# A nanobody against a peptidase M60 domain-containing protein

The starting design is a 112-residue nanobody (VHH) modelled against a helical surface of a peptidase M60 domain-containing protein.

Target sequence: MNGLILHEVGHAYQAEFGVLHRNITVPADYYLWKLFIEGVAMVFEQETVGKTDYYHQDKNGWKTWCEENLHFIATSFEADRHIMTKESQRYFGDLVHFDGYPDTGYYLGTRFVRFLMNTSGFDEIIHFDVETVNTYFQKYLSE

Starting nanobody: EVQLVESGGGLVQAGGSLRLSCVASGITFGNGLMAWYRQPPGNERDWVATIFLDETFYADSVKGRFTVSRDNAKNTLYLQMNSLEPEDTATYYCWDFNRRIWGQGTLVTVSS

Predicted starting complex, target first:
């Protein structure tokens, strides 16, 4: 409960002090943007709770599985974002599943935004455009 | 220099009320994100309540009993605490998220 509430506060923070809404019509960029903004909200949750490994989604071994399979999730997401639709996407929401696990895009987004924080402050990151996000996501994938 | 100073803590019996204040100097709150945290004795700091854009958010443990508000003309954040329980015993901290600064804390002790 607390984590879910804080997640939505994180989106509101990005909307007020950064950029949350962009009119993105290219589906691959739309899903990358969604990964990014959900990752920002997750990092906001973690910073507010004070635990960098906190995920309110964690049940039934979810966190451990996502951690062990992060590379598989990340490379699948990069490929899928170019062809997936609202109906076929498997990364965001508890009614869709990647390999039997919901919300894997929230885990991946979190890890990606933590990667961004290695070189940029949180208040800088929330100003990024999708081109900058993609540049860093390609670097993240090559790690 | 930027400072947050909490006040209003003290000893209160269970079922009682207290109002905490956090006064800022060197900054103005504006529409920024301000929060209350608490640290029970021997435990980690826990989130209590947040105010942002005049919307308020509460941890499950305090919802319905605590109210966060702010008065920007006085540069002051408030926490109204009602129906206090011994589990509310903690040092309460004011937090400015935008500037990542903490207050010094004010102790609340709730006796049974």
């Amino acid at each position: 409960m607390n984590g879910l509430i804080l997640h939505e506060v994180g989106h509101a923070y990005q909307a007020e002090f950064g950029v949350l809404h962009r009119n993105i019509t290219v589906p691959a960029d739309y899903y990358l943007w969604k990964l990014f903004i959900e990752g920002v909200a997750m990092v906001f949750e973690q910073e507010t709770v004070g635990k960098t490994d906190y995920y309110h989604q964690d049940k039934n071994g979810w966190k451990t599985w996502c951690e062990e399979n992060l590379h598989f999730i990340a490379t699948s997401f990069e490929a899928d974002r170019h062809i997936m639709t609202k109906e076929s996407q498997r990364y965001f929401g508890d009614l869709v599943h990647f390999d039997g696990y919901p919300d894997t895009g929230y885990y991946l987004g979190t890890r990606f935004v933590r990667f961004l924080m290695n070189t940029s402050g949180f208040d800088e990151i929330i100003h990024f455009d999708v081109e900058t996000v993609n540049t860093y996501f390609q670097k993240y994938l090559s790690e | 220099e930027v400072q947050l100073v909490e006040s209003g803590g003290g000893l209160v019996q269970a079922g009682g009320s207290l109002r905490l204040s956090c006064v800022a100097s060197g900054i103005t709150f504006g529409n920024g994100l301000m929060a209350w945290y608490r640290q029970p004795p021997g435990n980690e700091r826990d989130w209590v309540a947040t105010i942002f854009l005049d919307e308020t958010f509460y941890a499950d443990s305090v919802k319905g009993r605590f109210t966060v508000s702010r008065d920007n003309a006085k540069n002051t954040l408030y926490l109204q605490m009602n129906s206090l329980e011994p589990e509310d015993t903690a040092t309460y901290y004011c937090w400015d998220f935008n500037r990542r600064i903490w207050g010094q804390g004010t102790l609340v002790t709730v006796s049974s």

Numbering runs sequentially along each chain, with no antibody scheme. Every structure and binding outcome here is a computed prediction, with no affinity measurement behind it.

The binder's L33 (CDR1) and F97 (CDR3) share the target's Y13 and F44, while F52 (CDR2) covers target A12, Y13, E16 and F17. From the framework, W47 meets target N2 and L6, and Y37 hydrogen-bonds to the backbone of target T48. Binder R100 forms a salt bridge with target E47.

Each mutation is made in the binder and compared with the parent, the best design so far.

## E55M

E55, in CDR2, has no lasting contact with the target. Is methionine here good or bad for binding?

Result: Neither, by prediction, and the parent stays.

M55 only brushes target A12, probably too little contact for its nonpolar side chain to matter.

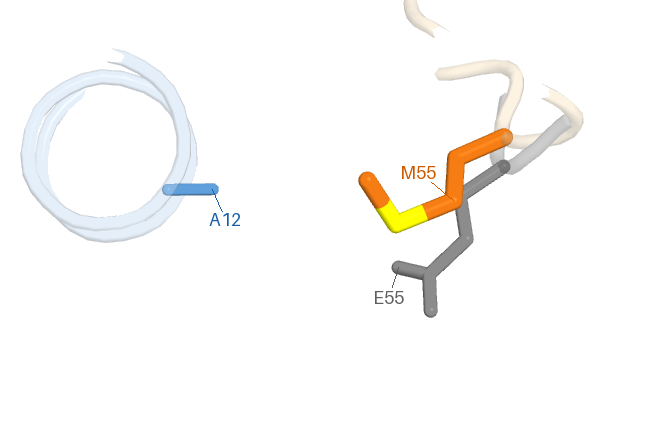
E55M near target A12, with the old side chain gray, the new one orange and target residues blue. Dashes in these pictures mark polar contacts in a single prediction; the text follows the consensus of the predictions, so the two can differ.

## G32D

G32, in CDR1, grazes target F17. Does aspartate here affect binding?

Result: It seems to: predicted binding improves greatly, and this mutant becomes the parent.

D32 makes no steady target contact itself. Its neighbor N31 gains a hydrogen bond to target E16, while binder N98 loses one to target Y13. Replacing flexible glycine may settle the loop in a more useful shape.

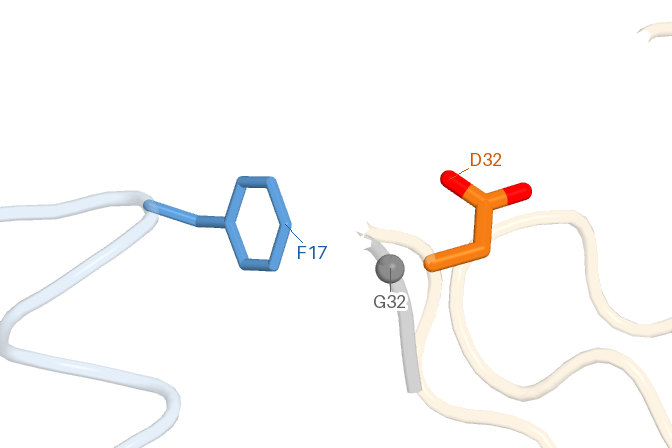
G32D with target F17.

## L33N

L33, in CDR1, rests against target Y13 and F44. Does asparagine leave binding intact?

Result: No, predicted binding is badly impaired.

The mutant has no reliable docked position. A small polar amide probably cannot reproduce leucine's fit against two aromatic rings.

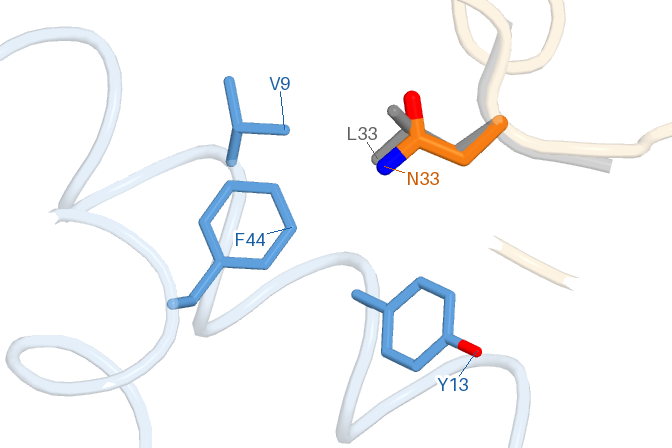
L33N laid onto the parent's pose, with target V9, Y13 and F44.

## L53K

L53, in CDR2, leans on target E16. Is lysine good or bad for binding?

Result: Bad, according to the prediction.

K53 keeps that contact and adds a salt bridge to E16. The charge pair may not repay the cost of replacing a compact side chain with a long, flexible one.

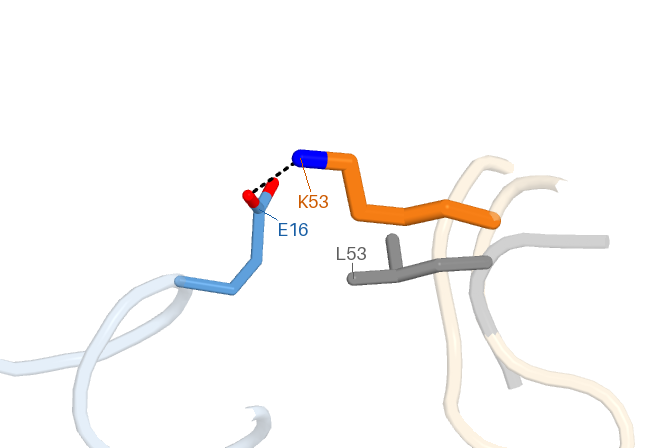
L53K with target E16.

## L33W

Tryptophan now replaces the leucine that meets target Y13 and F44. Does that affect binding?

Result: It seems to: modelled binding weakens sharply.

No convincing binding mode emerges. Tryptophan is hydrophobic, but its double ring is probably too bulky for this space.

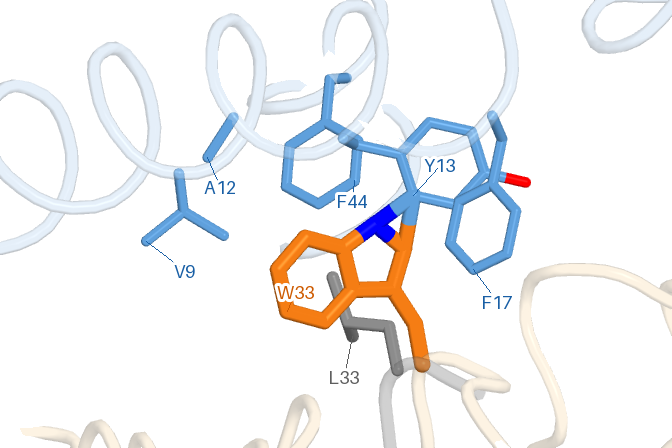
L33W with target V9, A12, Y13, F17 and F44.

## R100F

In the current parent, R100 of CDR3 forms its salt bridge with target D123. Does phenylalanine leave binding intact?

Result: No, expected binding is much poorer.

F100 finds no stable contact. A neutral ring cannot pair with a carboxylate, which likely explains the loss.

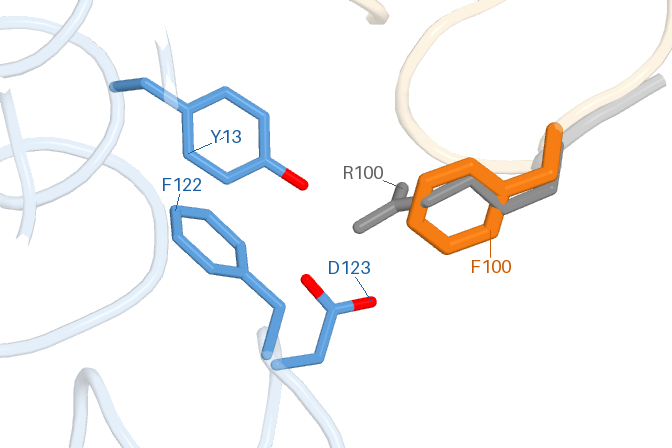
R100F with target Y13, F122 and D123.

## F97V

F97, in CDR3, nestles against target Y13, F44 and F122. Is valine good or bad for binding?

Result: Very bad, by prediction.

The binder can no longer be placed with confidence. Valine remains nonpolar but is probably too short to span three aromatic residues.

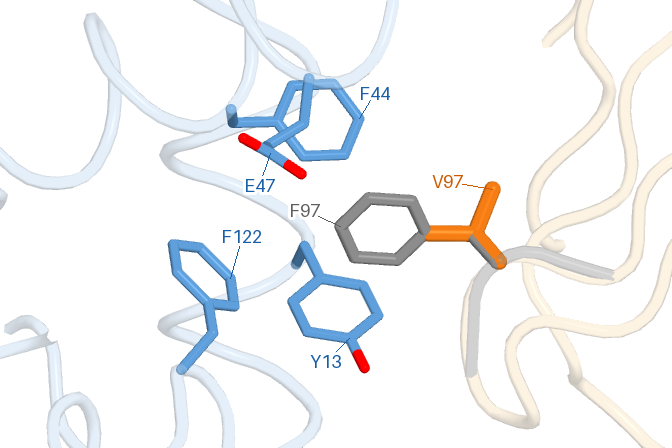
F97V laid onto the parent's pose, with target Y13, F44, E47 and F122.

## L33Q

Glutamine takes leucine's place beside target Y13 and F44. Does binding change?

Result: It seems to: computed binding drops steeply.

The docking is again uncertain. Glutamine reaches farther than asparagine, but presumably still puts a polar group where nonpolar contact is needed.

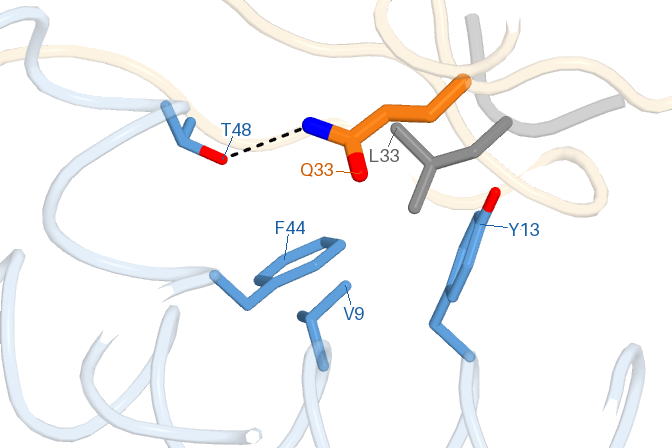
L33Q with target V9, Y13, F44 and T48.

## L33F

Phenylalanine brings a single ring to leucine's contact with target Y13 and F44. Does it leave binding intact?

Result: No, it is predicted to impair binding severely.

This mutant also lacks a dependable pose. Polar and aromatic replacements both fare poorly, suggesting that leucine's size and branched shape matter alongside its hydrophobicity.

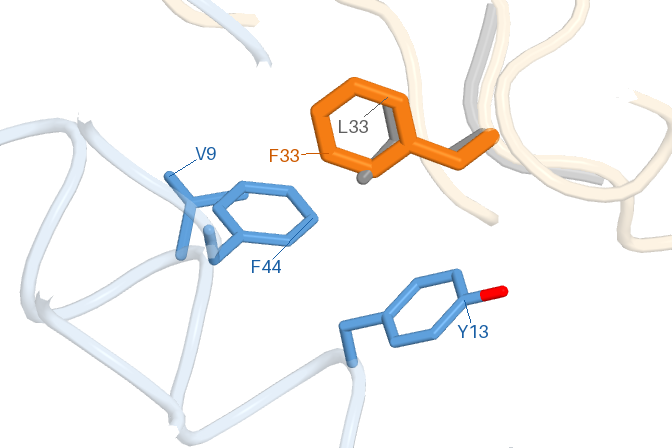
L33F with target V9, Y13 and F44.

## N31L

N31, in CDR1, hydrogen-bonds to target E16 and lies against F17. Is leucine good or bad for binding?

Result: Bad, in the model.

L31 only skims those residues, although binder D60 gains contact with target M1. Leucine's side chain cannot donate a hydrogen bond, which probably accounts for the decline.

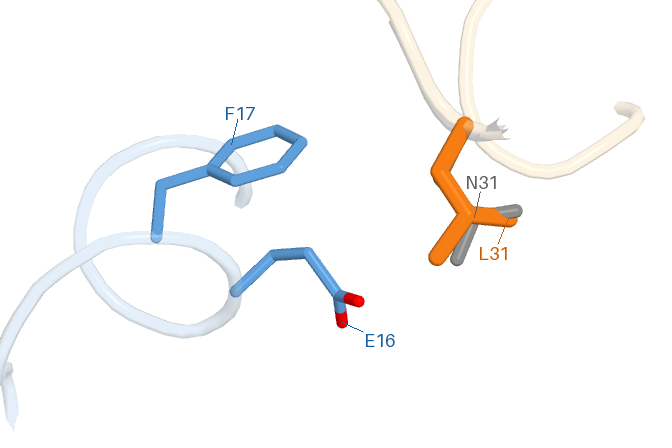
N31L with target E16 and F17.

## Y58N

Y58, in CDR2, lightly touches target N2 and I5. Does asparagine here affect binding?

Result: It seems to: predicted binding improves, and Y58N joins G32D in the parent.

N58 retains only a faint contact with N2. The contacts don't explain the gain.

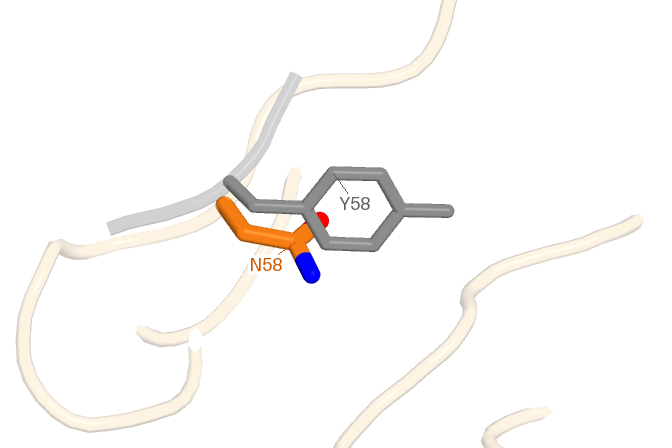
Y58N, with no target residue close enough to be drawn.

## N98H

N98, in CDR3, sits against target Y13 and F17. Does histidine leave binding intact?

Result: No, modelled binding is far weaker.

H98 hydrogen-bonds to Y13 and keeps the F17 contact, but no longer packs against Y13. The larger ring may spoil a close fit that one hydrogen bond cannot replace.

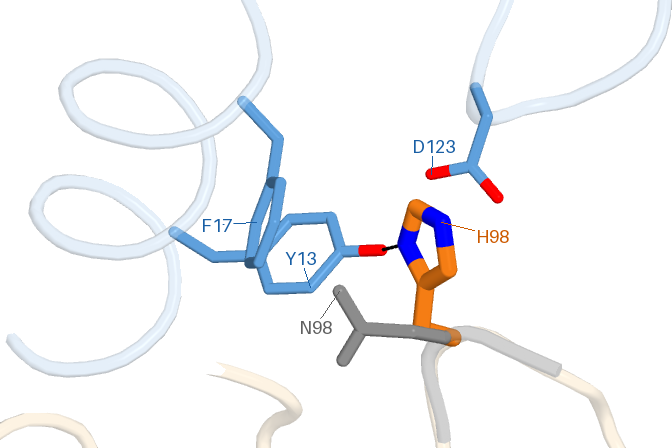
N98H with target Y13, F17 and D123.

## F52W

F52, in CDR2, covers target A12, Y13, E16 and F17. Is tryptophan good or bad for binding?

Result: Very bad, the prediction says.

No trustworthy arrangement of the complex appears. The extra ring probably crowds a surface that phenylalanine already fits.

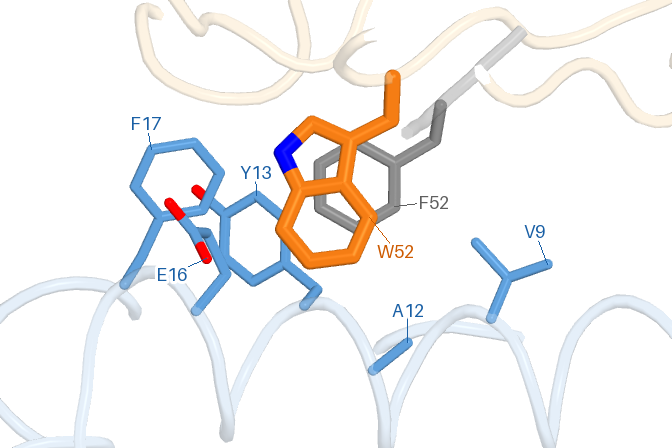
F52W with target V9, A12, Y13, E16 and F17.

## L53M

Methionine replaces the leucine resting on target E16. Does that affect binding?

Result: It seems to: expected binding weakens.

M53 still meets E16, so the contacts offer no clear cause. Like lysine, methionine is unbranched and flexible, hinting that leucine's compact shape helps.

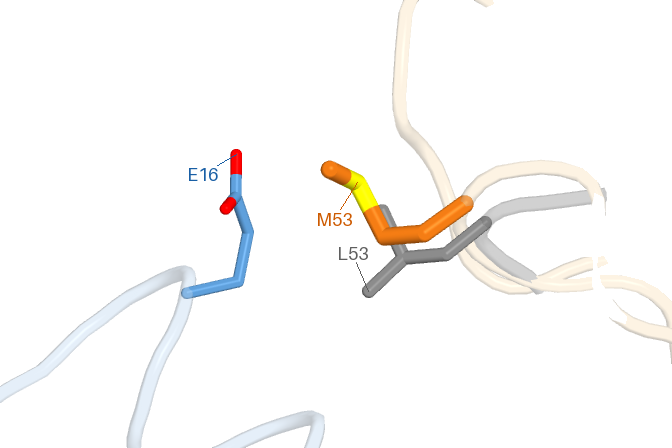
L53M with target E16.

## R100N

In this parent, R100 makes only glancing contact with target F122 and D123. Does asparagine leave binding intact?

Result: No, computed binding falls a long way.

N100 has no persistent contact, and binder W47 loses touch with target T48. Both replacements tried here remove positive charge, so attraction to nearby target E47 and D123 may matter even without a fixed salt bridge.

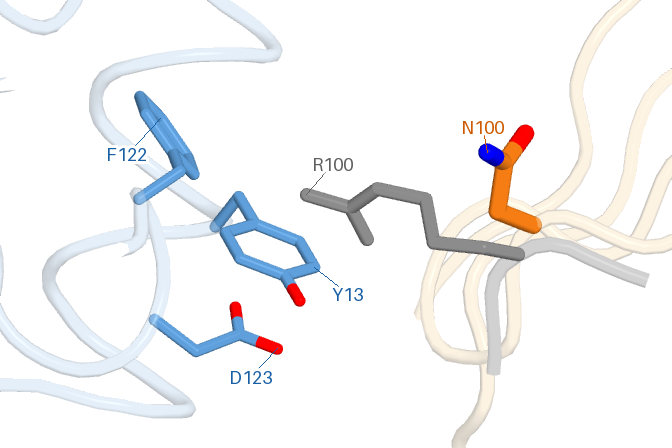
R100N with target Y13, F122 and D123.

## F57V

F57, in CDR2, lies against target I5 and V9. Is valine good or bad for binding?

Result: Good, by prediction, and the mutation is kept.

V57 contacts target N2, I5 and L6, while binder F52 picks up target V9. Binder D60 loses its backbone hydrogen bond to target N2. The smaller side chain may let CDR2 settle more snugly along the helix.

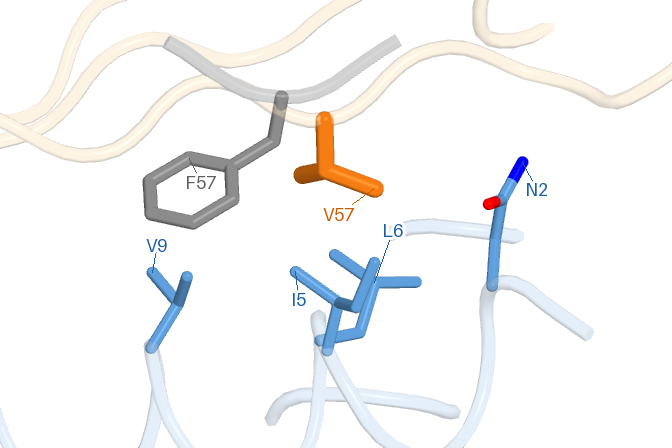
F57V with target N2, I5, L6 and V9.

## The final design

The best design overall is G32D+F57V+Y58N. It is predicted to bind far better than the start, with a confidently modelled interface.

Final nanobody: EVQLVESGGGLVQAGGSLRLSCVASGITFGNDLMAWYRQPPGNERDWVATIFLDETVNADSVKGRFTVSRDNAKNTLYLQMNSLEPEDTATYYCWDFNRRIWGQGTLVTVSS

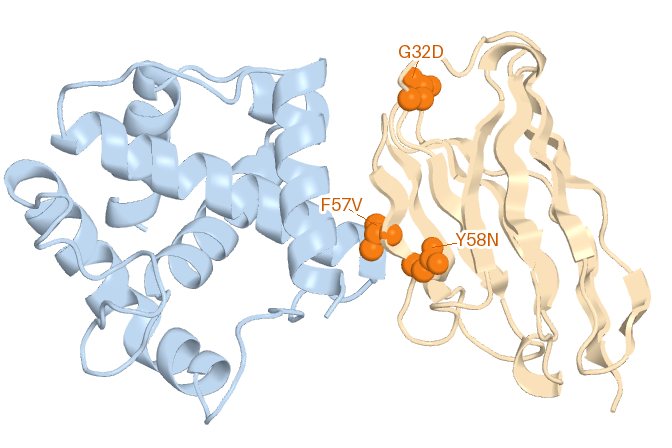
The final complex, with the target pale blue, the binder pale orange and side chains that differ from the start as orange spheres.

## What this target wants from a binder

The predictions favor a closely fitted nonpolar core around target Y13, F17 and F44: leucine at binder position 33 and phenylalanines at 52 and 97. Compact N98 sits alongside, and leucine is the preferred residue of those tried at 53.

Around that core, they favor a hydrogen-bond donor at 31 for target E16, arginine at 100 near target D123, and aspartate over glycine at 32. Valine at 57 suits target N2, I5 and L6, and asparagine at 58 hydrogen-bonds through its backbone to target N2 in the final model. Framework Y37 and W47 contact target T48, though neither was mutated.

The predictions argue against polar or aromatic residues at 33, enlarging 52 or 98, shrinking 97, and removing the charge at 100. They also caution against trusting a new bond alone: L53K and N98H each add one, yet both are predicted to weaken binding.